# Antibody variants against a Nudix hydrolase domain-containing protein

The target is a Nudix hydrolase domain-containing protein from Pseudomonadota.

Target sequence: MPAPALRPGCAALAVMVRGDRVLLVRRANPPDAGLWGFPGGRIEWGETAASAAARELAEETGIQGTPGAVLPVIEAMDRAADGTVRHHYLMVPVLCRWLAGEGAPADDALEVGWFTAGDLETVATQLSDCVAEVAGLAFQAAHAD

Starting antibody Fv, with heavy (HC) and light (LC) chains each numbered sequentially: VH: QVQLQESGPGLVKPSETLSLTCTVSGFSVKYQSLHWVRQAPGKGLEWLGVIYVDPNTVYNTPFTSRLTISVDTSKNQFSLKLSSVTAADTAVYYCARLPNKIRSHWGQGTLVTVSS VL: EIVLTQSPDFQSVTPKEKVTITCRASQSVDSDLHWYQQKPDQSPKLLIKHASTLISGIPSRFSGSGSGTDFTLTINSLEAEDAATYYCQQTDDYPRTFGQGTKLEIK

The two are predicted to dock like this:
């Protein structure tokens, strides 16, 4: 029997700005092993993007946050050398307001860290794709009236 | 130290409602999804449903008309109600966090017998 | 719904032998396939997540492999304490489903 038709997946990112810093986690496992990215993961069937963002934030860092506005959707696509699409995700960045917790890494994360805009420039080669772009939008959104 | 503990009556009469509570420690139910799974004596594992943070639910198809999963954040508890039970609903019932990015955590299970 | 078919249903094994249990999915689950061990009167215990990631604290004699539709749990040198029922579970789609189980006994 032929395989089912392929479809893009949907993921949520928890984007938390606290003061002048964003929260990132450093991945332990492929893909992106050793790189910093926002907490996040797959939106489960019947789950809202806001719920997924809050859940993934708590699971990966122990931090509790209230989800709010959604930032522009990011496409993540991974291709093999022959051009075959291996992974395709639409990622929904969700702003999360801090409620509690200081952060400790979970199973698939090596570290939890808080980064200023300047910090992100300094470590740019250590960031997962689109992290700098999303962080920029988050800083603008968090500091707008 | 995550812990899950099921509780409720061990005996339920046919046609009545099975009602169970899962008491959680080591995390807040506000920020985690939770699954219910059951296992009839000598049989395999059967997924019943999930409740999310928002707190939407998804139920396994055979149970959609009889099953209610809910959360009480003030008590840090989840609940399961299964209406119109028969002997086929006799099973050990587990509450669990199933794998995603974190380890799974399962309660010890509680046997519910449906008998006259 | 995604059906998971395990093989074998039952196996009687000698200590120190290599044991292989397979799980076949009715459609691709990518790597969203997990392995549990369940001993009598106990809740299931996660051994391997995402096809091949060994859970901390689980003996290294356990390993997992596979992706898509075909998955394997391997116990490289069976110990007496490994007598149990083993289940695969997928988390790629709803409903979440388990394989029917593989019971291992010691000869």
């Amino acid at each position: 029997m032929p395989a089912p038709a392929l479809r893009p997946g949907c993921a949520a990112l928890a984007v938390m700005v606290r003061g002048d810093r964003v929260l990132l986690v450093r991945r332990a496992n492929p893909p992106d092993a050793g790189l910093w990215g926002f907490p996040g993961g797959r939106i489960e069937w019947g789950e809202t993007a806001a719920s997924a963002a809050a859940r993934e934030l708590a699971e990966e860092t122990g931090i509790q946050g209230t989800p709010g506005a959604v930032l522009p959707v990011i496409e993540a696509m991974d291709r093999a050398a022959d051009g075959t699409v291996r992974h395709h995700y639409l990622m929904v960045p969700v702003l999360c307001r801090w409620l509690a917790g200081e952060g400790a890494p979970a199973d698939d994360a090596l570290e939890v860290g808080w980064f200023t805009a300047g910090d992100l420039e300094t470590v740019a080669t250590q960031l997962s794709d689109c992290v700098a772009e999303v962080a920029g939008l988050a800083f603008q959104a968090a500091h707008a009236d | 130290q995550v812990q899950l503990q099921e509780s409720g009556p061990g005996l339920v009469k046919p046609s009545e409602t099975l009602s169970l509570t899962c008491t959680v420690s080591g995390f807040s139910v506000k920020y985690q999804s939770l699954h219910w799974v059951r296992q009839a004596p000598g049989k395999g594992l059967e997924w019943l449903g999930v409740i999310y943070v928002d707190p939407n639910t998804v139920y396994n198809t055979p149970f959609t008309s009889r099953l209610t999963i809910s959360v009480d954040t003030s008590k840090n508890q989840f609940s399961l109600k299964l209406s119109s039970v028969t002997a086929a609903d006799t099973a050990v019932y587990y509450c669990a966090r199933l794998p995603n990015k974190i380890r799974s955590h399962w309660g010890q299970g509680t046997l519910v017998t449906v008998s006259s | 719904e995604i059906v998971l078919t395990q093989s074998p249903d039952f196996q009687s094994v000698t200590p120190k032998e290599k044991v292989t249990i397979t799980c076949r999915a009715s459609q691709s689950v990518d790597s969203d396939l997990h392995w549990y061990q369940q001993k009598p009167d106990q809740s299931p215990k996660l051994l391997i997540k995402h096809a091949s990631t060994l859970i901390s604290g689980i003996p290294s004699r356990f390993s997992g492999s596979g992706s898509g539709t075909d998955f394997t749990l391997t116990i490289n040198s069976l110990e007496a304490e490994d007598a149990a029922t083993y289940y695969c579970q997928q988390t790629d789609d709803y409903p979440r489903t388990f394989g029917q189980g593989t019971k291992l006994e010691i000869k």

All structures and outcomes here are computed predictions, untested by experiment.

## HC CDR-H2 and the target loop around W45

Q: What happens with HC Y52A, in CDR-H2?

A: The substitution is predicted to be damaging, so the starting design stays. The tyrosine lies against target E44, G46 and E47 and hydrogen bonds to the backbone of target W45. With alanine, the antibody cannot be placed reliably on the target. A methyl group probably cannot stand in for a broad ring with a polar tip.

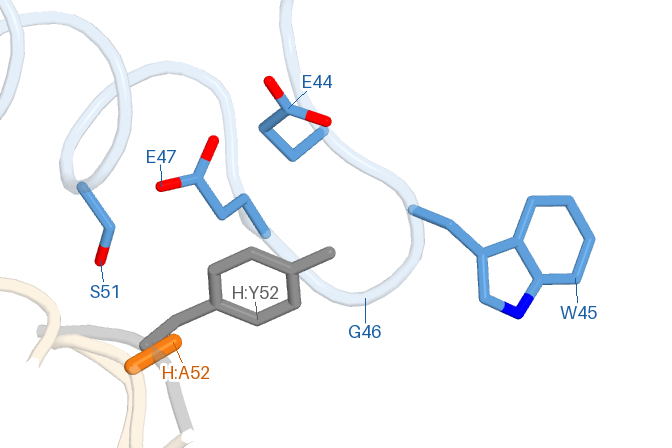
HC Y52A beside target E44, W45, G46 and E47, with the old side chain in gray, the new one in orange and target residues in blue. These views use one predicted model apiece and draw its polar contacts as dashes; the description keeps to bonds found in a majority of the models.

Q: How does HC D54R fare, in the same loop?

A: It too is predicted to be damaging and is dropped. The aspartate hydrogen bonds to the side chain and backbone of target T48 and rests against target S51, while the arginine variant has no dependable binding pose. The site seems to suit a short hydrogen bond acceptor, and arginine is a long donor.

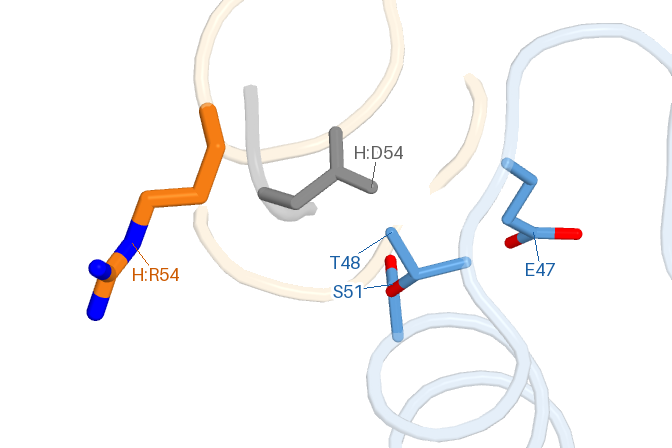
HC D54R with target E47, T48 and S51.

## The HC loops along the target helix and nearby loop

Q: What does HC S33A do in CDR-H1?

A: This variant is predicted to be advantageous and becomes the best design so far. Serine and alanine both only graze target R55, so the local contact does not explain the gain. The effect may be indirect: HC Y31 moves from target Q64 to A54 and P67, and HC N100 gains a hydrogen bond to target E59, although HC D54 loses its bond to the target T48 backbone.

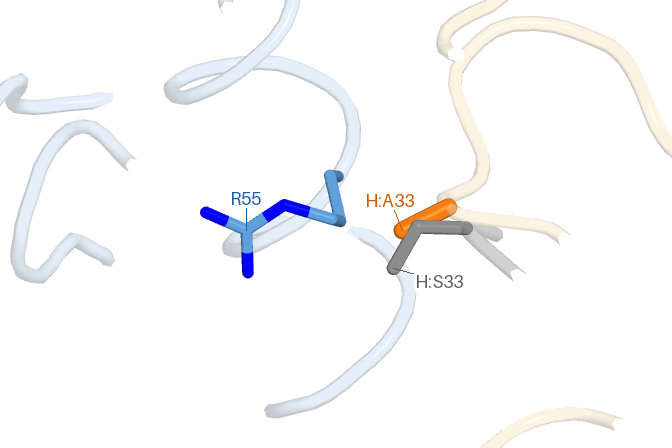
HC S33A near target R55.

Q: What about HC S28R + N100Q, in CDR-H1 and CDR-H3?

A: The pair is predicted to be tolerated, with no clear change, and is not kept. HC R28 lies against target Q64, which the serine only brushed. The longer amide of HC Q100 trades a hydrogen bond with target E59 for one with target E44. The substitutions could each be neutral or could offset one another.

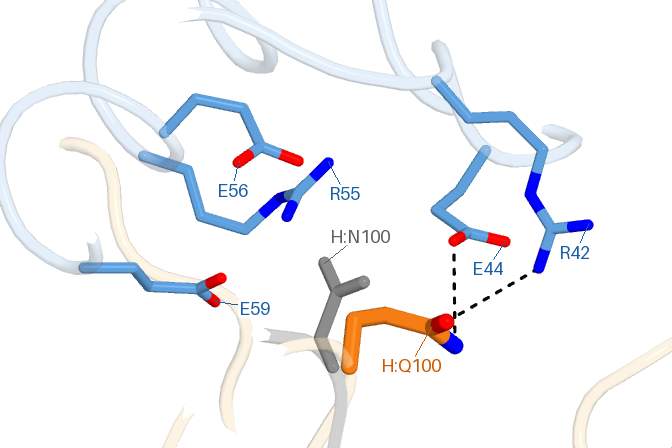
HC N100Q among target R42, E44, R55, E56 and E59.

Q: And HC N100R on its own?

A: Arginine is predicted to be advantageous and is carried forward with HC S33A. It gives up the asparagine's hydrogen bond to target E59, forms a salt bridge with target E44 and lies against target R42. The salt bridge plausibly outweighs the cost of bringing positive charges together. The rest of the loop also engages: HC P99 meets target E59, HC I102 meets target A106, and the HC R103 backbone bonds to target D107, though HC K101 loses its packing against target E60.

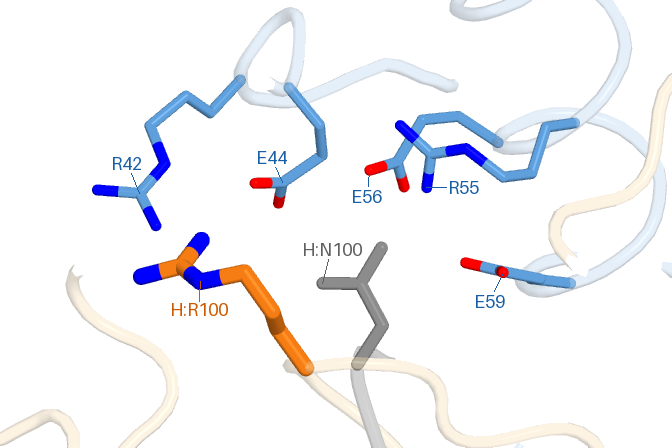
HC N100R with target R42, E44 and E59.

Q: What follows from HC Y31F, in CDR-H1?

A: Removing the hydroxyl is predicted to be advantageous, and the substitution is kept. Tyrosine contacts target A54 and P67, with a hydrogen bond between its backbone and that of target R55. Phenylalanine instead settles against target Q64 and L99, while HC V53 gains contact with target S51 and R55, including a bond from its backbone to S51. The benefit may come from this resettling as much as from a less polar ring beside the target leucine.

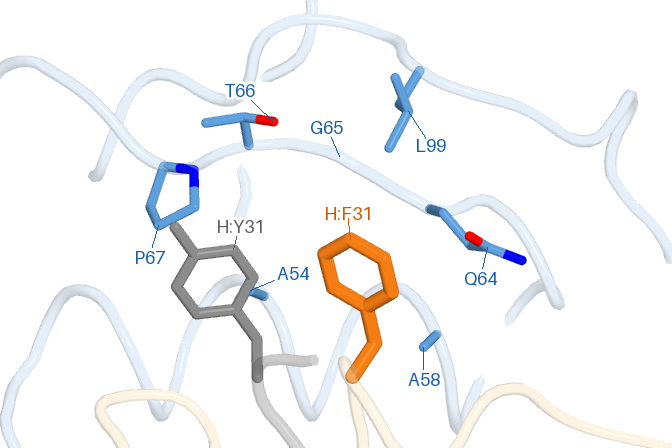
HC Y31F with target A54, Q64, P67 and L99.

Q: How does HC V53P affect the design, in CDR-H2?

A: It is predicted to be advantageous and joins the best design so far. Proline stays against target S51 but loses valine's backbone hydrogen bond there and its contact with target R55. Elsewhere, LC Y94 gains a hydrogen bond to target E44. The local contacts do not account for the improvement, though proline's restricted backbone may hold the loop in a suitable shape.

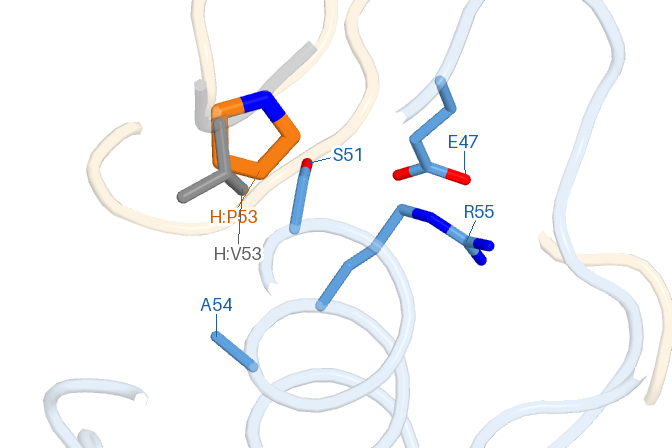
HC V53P beside target S51, A54 and R55.

Q: What is the effect of HC P99E, in CDR-H3?

A: This one is predicted to be strongly damaging, so proline stays. Both residues touch target E59, but glutamate brings a negative charge up to it. The contact of HC I102 with target A106 disappears, as does the bond from LC Y94 to target E44. Charge repulsion is a likely cause, perhaps compounded by a more flexible loop.

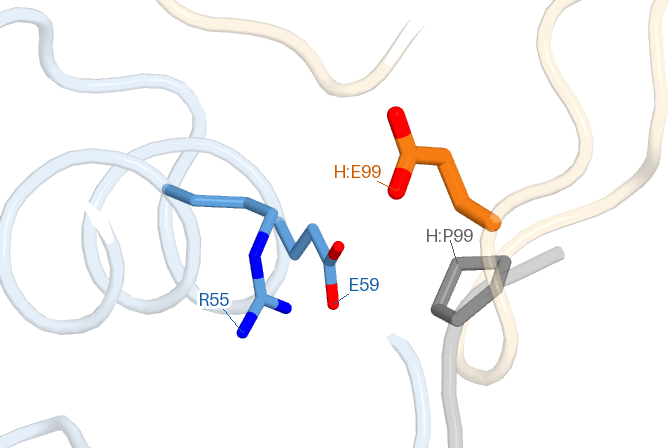
HC P99E with target R55 and E59.

Q: How does HC S28N + Y52M fare, across CDR-H1 and CDR-H2?

A: The combination is predicted to be strongly damaging and is set aside. HC N28 turns a faint contact with target Q64 into a hydrogen bond. HC M52 still touches target E44 but loses the tyrosine's contacts with target G46 and E47 and its bond to the W45 backbone. LC Y94 also loses its bond to target E44.

A new bond from HC N56 to the target G46 backbone and a salt bridge from LC D92 to target R42 do not compensate. Given the result for HC Y52A, losing the tyrosine is the likelier cause, although this variant does not isolate it.

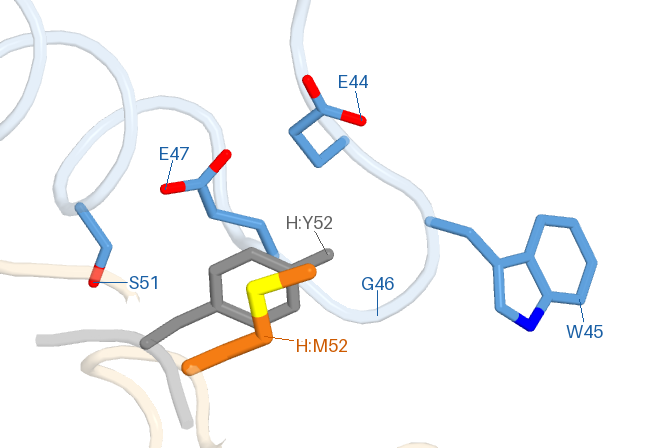
HC Y52M beside target E44, W45, G46 and E47.

Q: What happens with HC R100H, in CDR-H3?

A: Histidine is predicted to be strongly damaging, and arginine remains. The salt bridge to target E44 and the contact with target R42 give way to glancing contacts with target E44, R55, E56 and D108. HC P99 also leaves target E59, and HC I102 leaves target A106 and D107, despite some new contacts from HC D54 and K101. Like asparagine and glutamine, the mostly neutral histidine lacks arginine's combination of reach and charge, which appears to matter here.

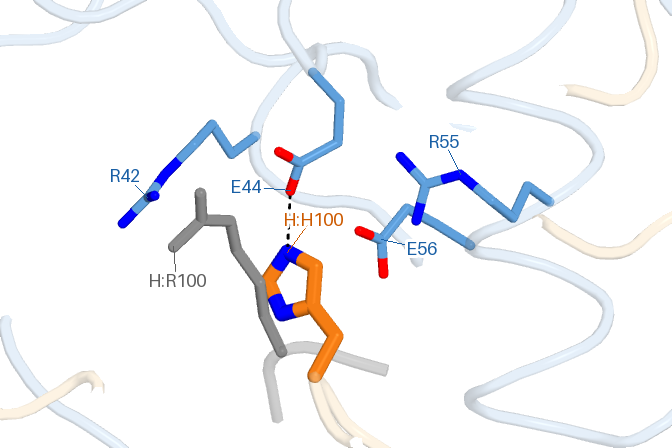
HC R100H among target R42, E44, R55 and E56.

## LC CDR-L3 near target R42 and W45

Q: What does LC T91L + Y94R do in CDR-L3?

A: Together they are predicted to be advantageous, and both are carried forward. LC position 91 only skims target R42 before and after. LC R94 loses the tyrosine's hydrogen bond to target E44 and retains just a light touch on target W45, while LC P95 now rests against that tryptophan. These contacts do not clearly explain the gain, and neither substitution can be credited alone.

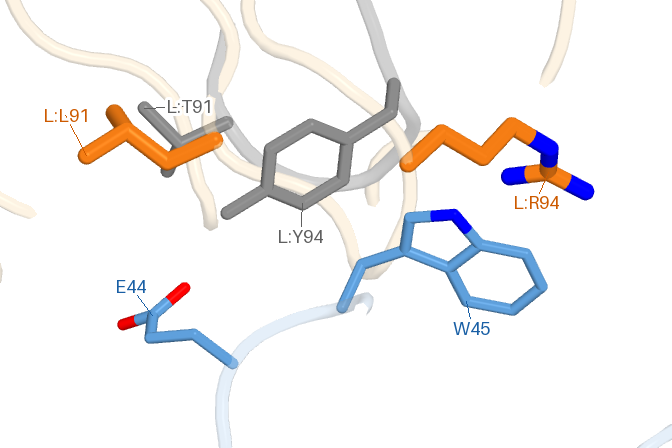
LC T91L + Y94R with target E44 and W45.

## The HC loops around target T48, E56 and Q64

Q: What comes of HC Q32L + D54S, in CDR-H1 and CDR-H2?

A: The variant is predicted to be damaging and is not kept. HC Q32 lightly touches target R55, A58 and E59, whereas leucine makes no lasting contact. HC S54 loses the aspartate's hydrogen bonds to target T48 and hardly reaches T48 or S51. HC F27 gains contact with target A58, G62 and Q64, while HC F31 leaves target A54. The outcome fits the preference for aspartate suggested by HC D54R, but either substitution may contribute.

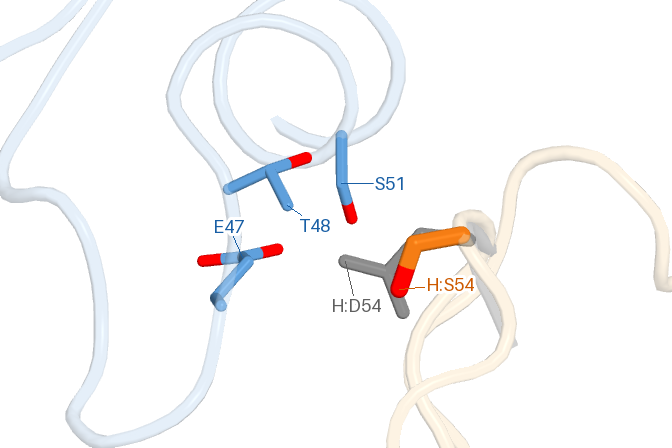
HC D54S near target E47, T48 and S51.

Q: What about HC Q32W + K101Y, in CDR-H1 and CDR-H3?

A: This pair is predicted to be strongly damaging and is dropped. HC W32 makes fuller contact with target A58 and E59 than glutamine does. HC K101, although near the positive target R27, forms salt bridges with target E56 and E60 and bonds to the target G40 backbone. Tyrosine replaces these with contacts to target G41 and E56 and a bond to the target R42 backbone.

Among other shifts, HC F31 leaves target A54 and G65, and HC V58 leaves target W45. Removing a positive charge from an acidic patch is a plausible cause, but the bulky tryptophan may share the blame.

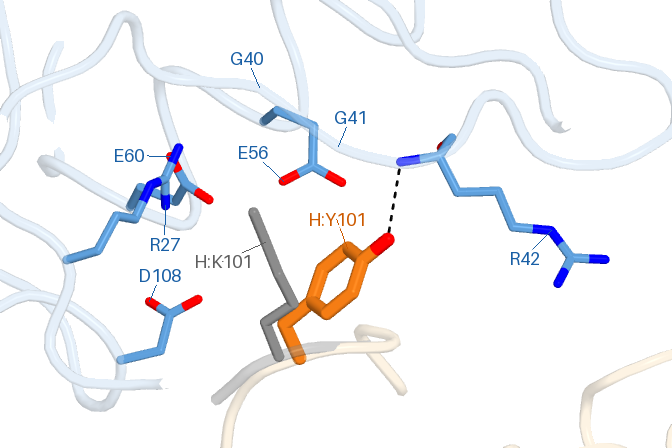
HC K101Y among target R27, G40, G41, R42, E56 and E60.

Q: How does HC F31Y + P53H fare, in CDR-H1 and CDR-H2?

A: It is predicted to be damaging, leaving the best design so far unchanged. HC Y31 keeps the phenylalanine's contacts with target A54, G65 and L99, exchanges target Q64 for P67 and hydrogen bonds to target T66. HC H53 only grazes target S51, where proline sat closely. HC N56 gains a bond to the target G46 backbone, and LC P95 leaves target W45. Both substitutions remove residues favored earlier, so either could be responsible, and the added hydrogen bonds do not rescue the variant.

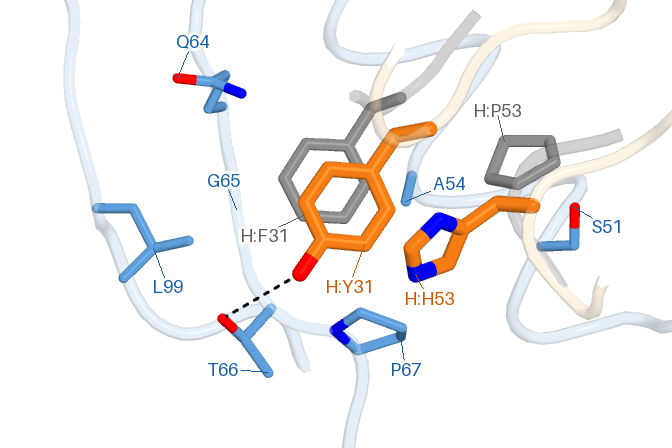
HC F31Y + P53H with target S51, A54, Q64, T66, P67 and L99.

Q: And HC F31N + LC S28I, in CDR-H1 and CDR-L1?

A: These are predicted to be tolerated, with about the same result, and are not carried forward. HC N31 stays against target A54, loses target L99, and hydrogen bonds to target Q64 and the G65 backbone. LC I28 sits more closely against target P4 than serine does. The HC K30 backbone also bonds to target Q64, and HC I102 reaches target D108. Polar contacts may replace the ring's packing, or the LC substitution may mask a loss.

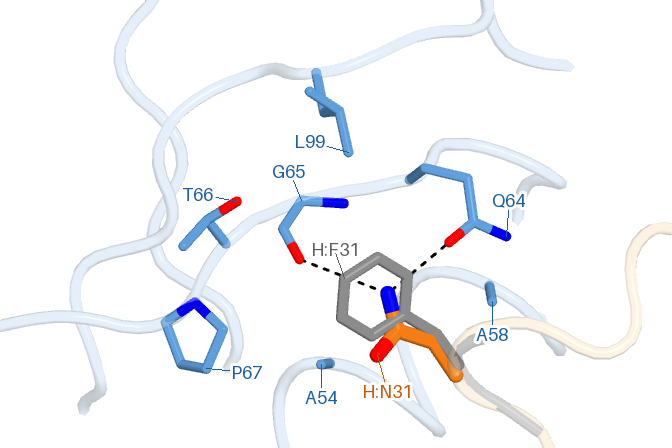
HC F31N beside target A54, Q64, G65 and L99.

## LC CDR-L2 near target D107

Q: What does LC I55L do in CDR-L2?

A: The swap is predicted to be tolerated but essentially neutral, so isoleucine stays. Isoleucine has no persistent contact with the target, and leucine only brushes target D107. Exchanging similar hydrophobic residues at the rim probably alters too little to matter.

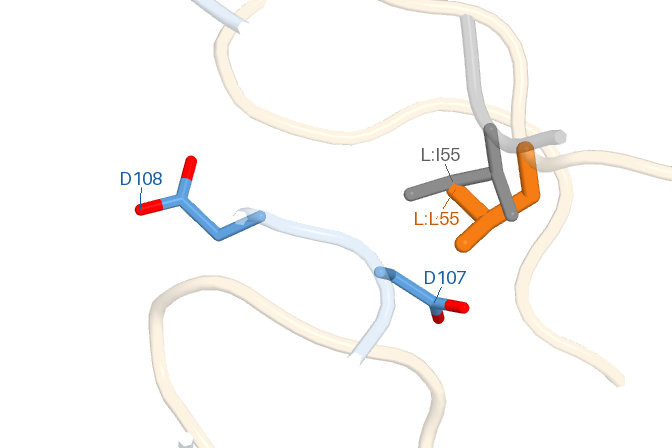
LC I55L near target D107 and D108.

## The whole interface

The best design overall carries HC Y31F + S33A + V53P + N100R and LC T91L + Y94R. It is predicted to be far better than the start, and its interface is modelled with confidence.

Final sequence: VH: QVQLQESGPGLVKPSETLSLTCTVSGFSVKFQALHWVRQAPGKGLEWLGVIYPDPNTVYNTPFTSRLTISVDTSKNQFSLKLSSVTAADTAVYYCARLPRKIRSHWGQGTLVTVSS VL: EIVLTQSPDFQSVTPKEKVTITCRASQSVDSDLHWYQQKPDQSPKLLIKHASTLISGIPSRFSGSGSGTDFTLTINSLEAEDAATYYCQQLDDRPRTFGQGTKLEIK

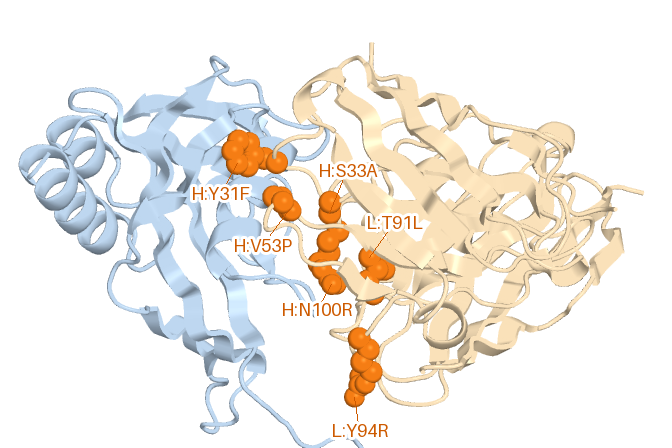
The final complex, with the target in pale blue, the antibody in pale orange and side chains that differ from the start as orange spheres.

The predictions favor long, positive side chains in CDR-H3 facing the target's acidic residues: HC R100 with target E44, HC K101 with target E56 and E60, and HC R103 with target D107. Beside them, the nonpolar HC P99 and I102 rest against target E59. LC D32 and K49 add salt bridges to target R42 and D108 respectively, though no variant tests them.

In CDR-H2, the predictions favor tyrosine at HC 52 along target E44 to E47, proline at HC 53 against target S51, and aspartate at HC 54 bonding to target T48. HC V58 and LC P95 lie against target W45. In CDR-H1, alanine is preferred to serine at HC 33 and phenylalanine to tyrosine at HC 31, where asparagine is also tolerated in one combination.

The predictions argue against removing the ring at HC 52, replacing the aspartate at HC 54, placing an acid at HC 99 beside target E59, or losing the positive charge at HC 100 and, less certainly, at HC 101.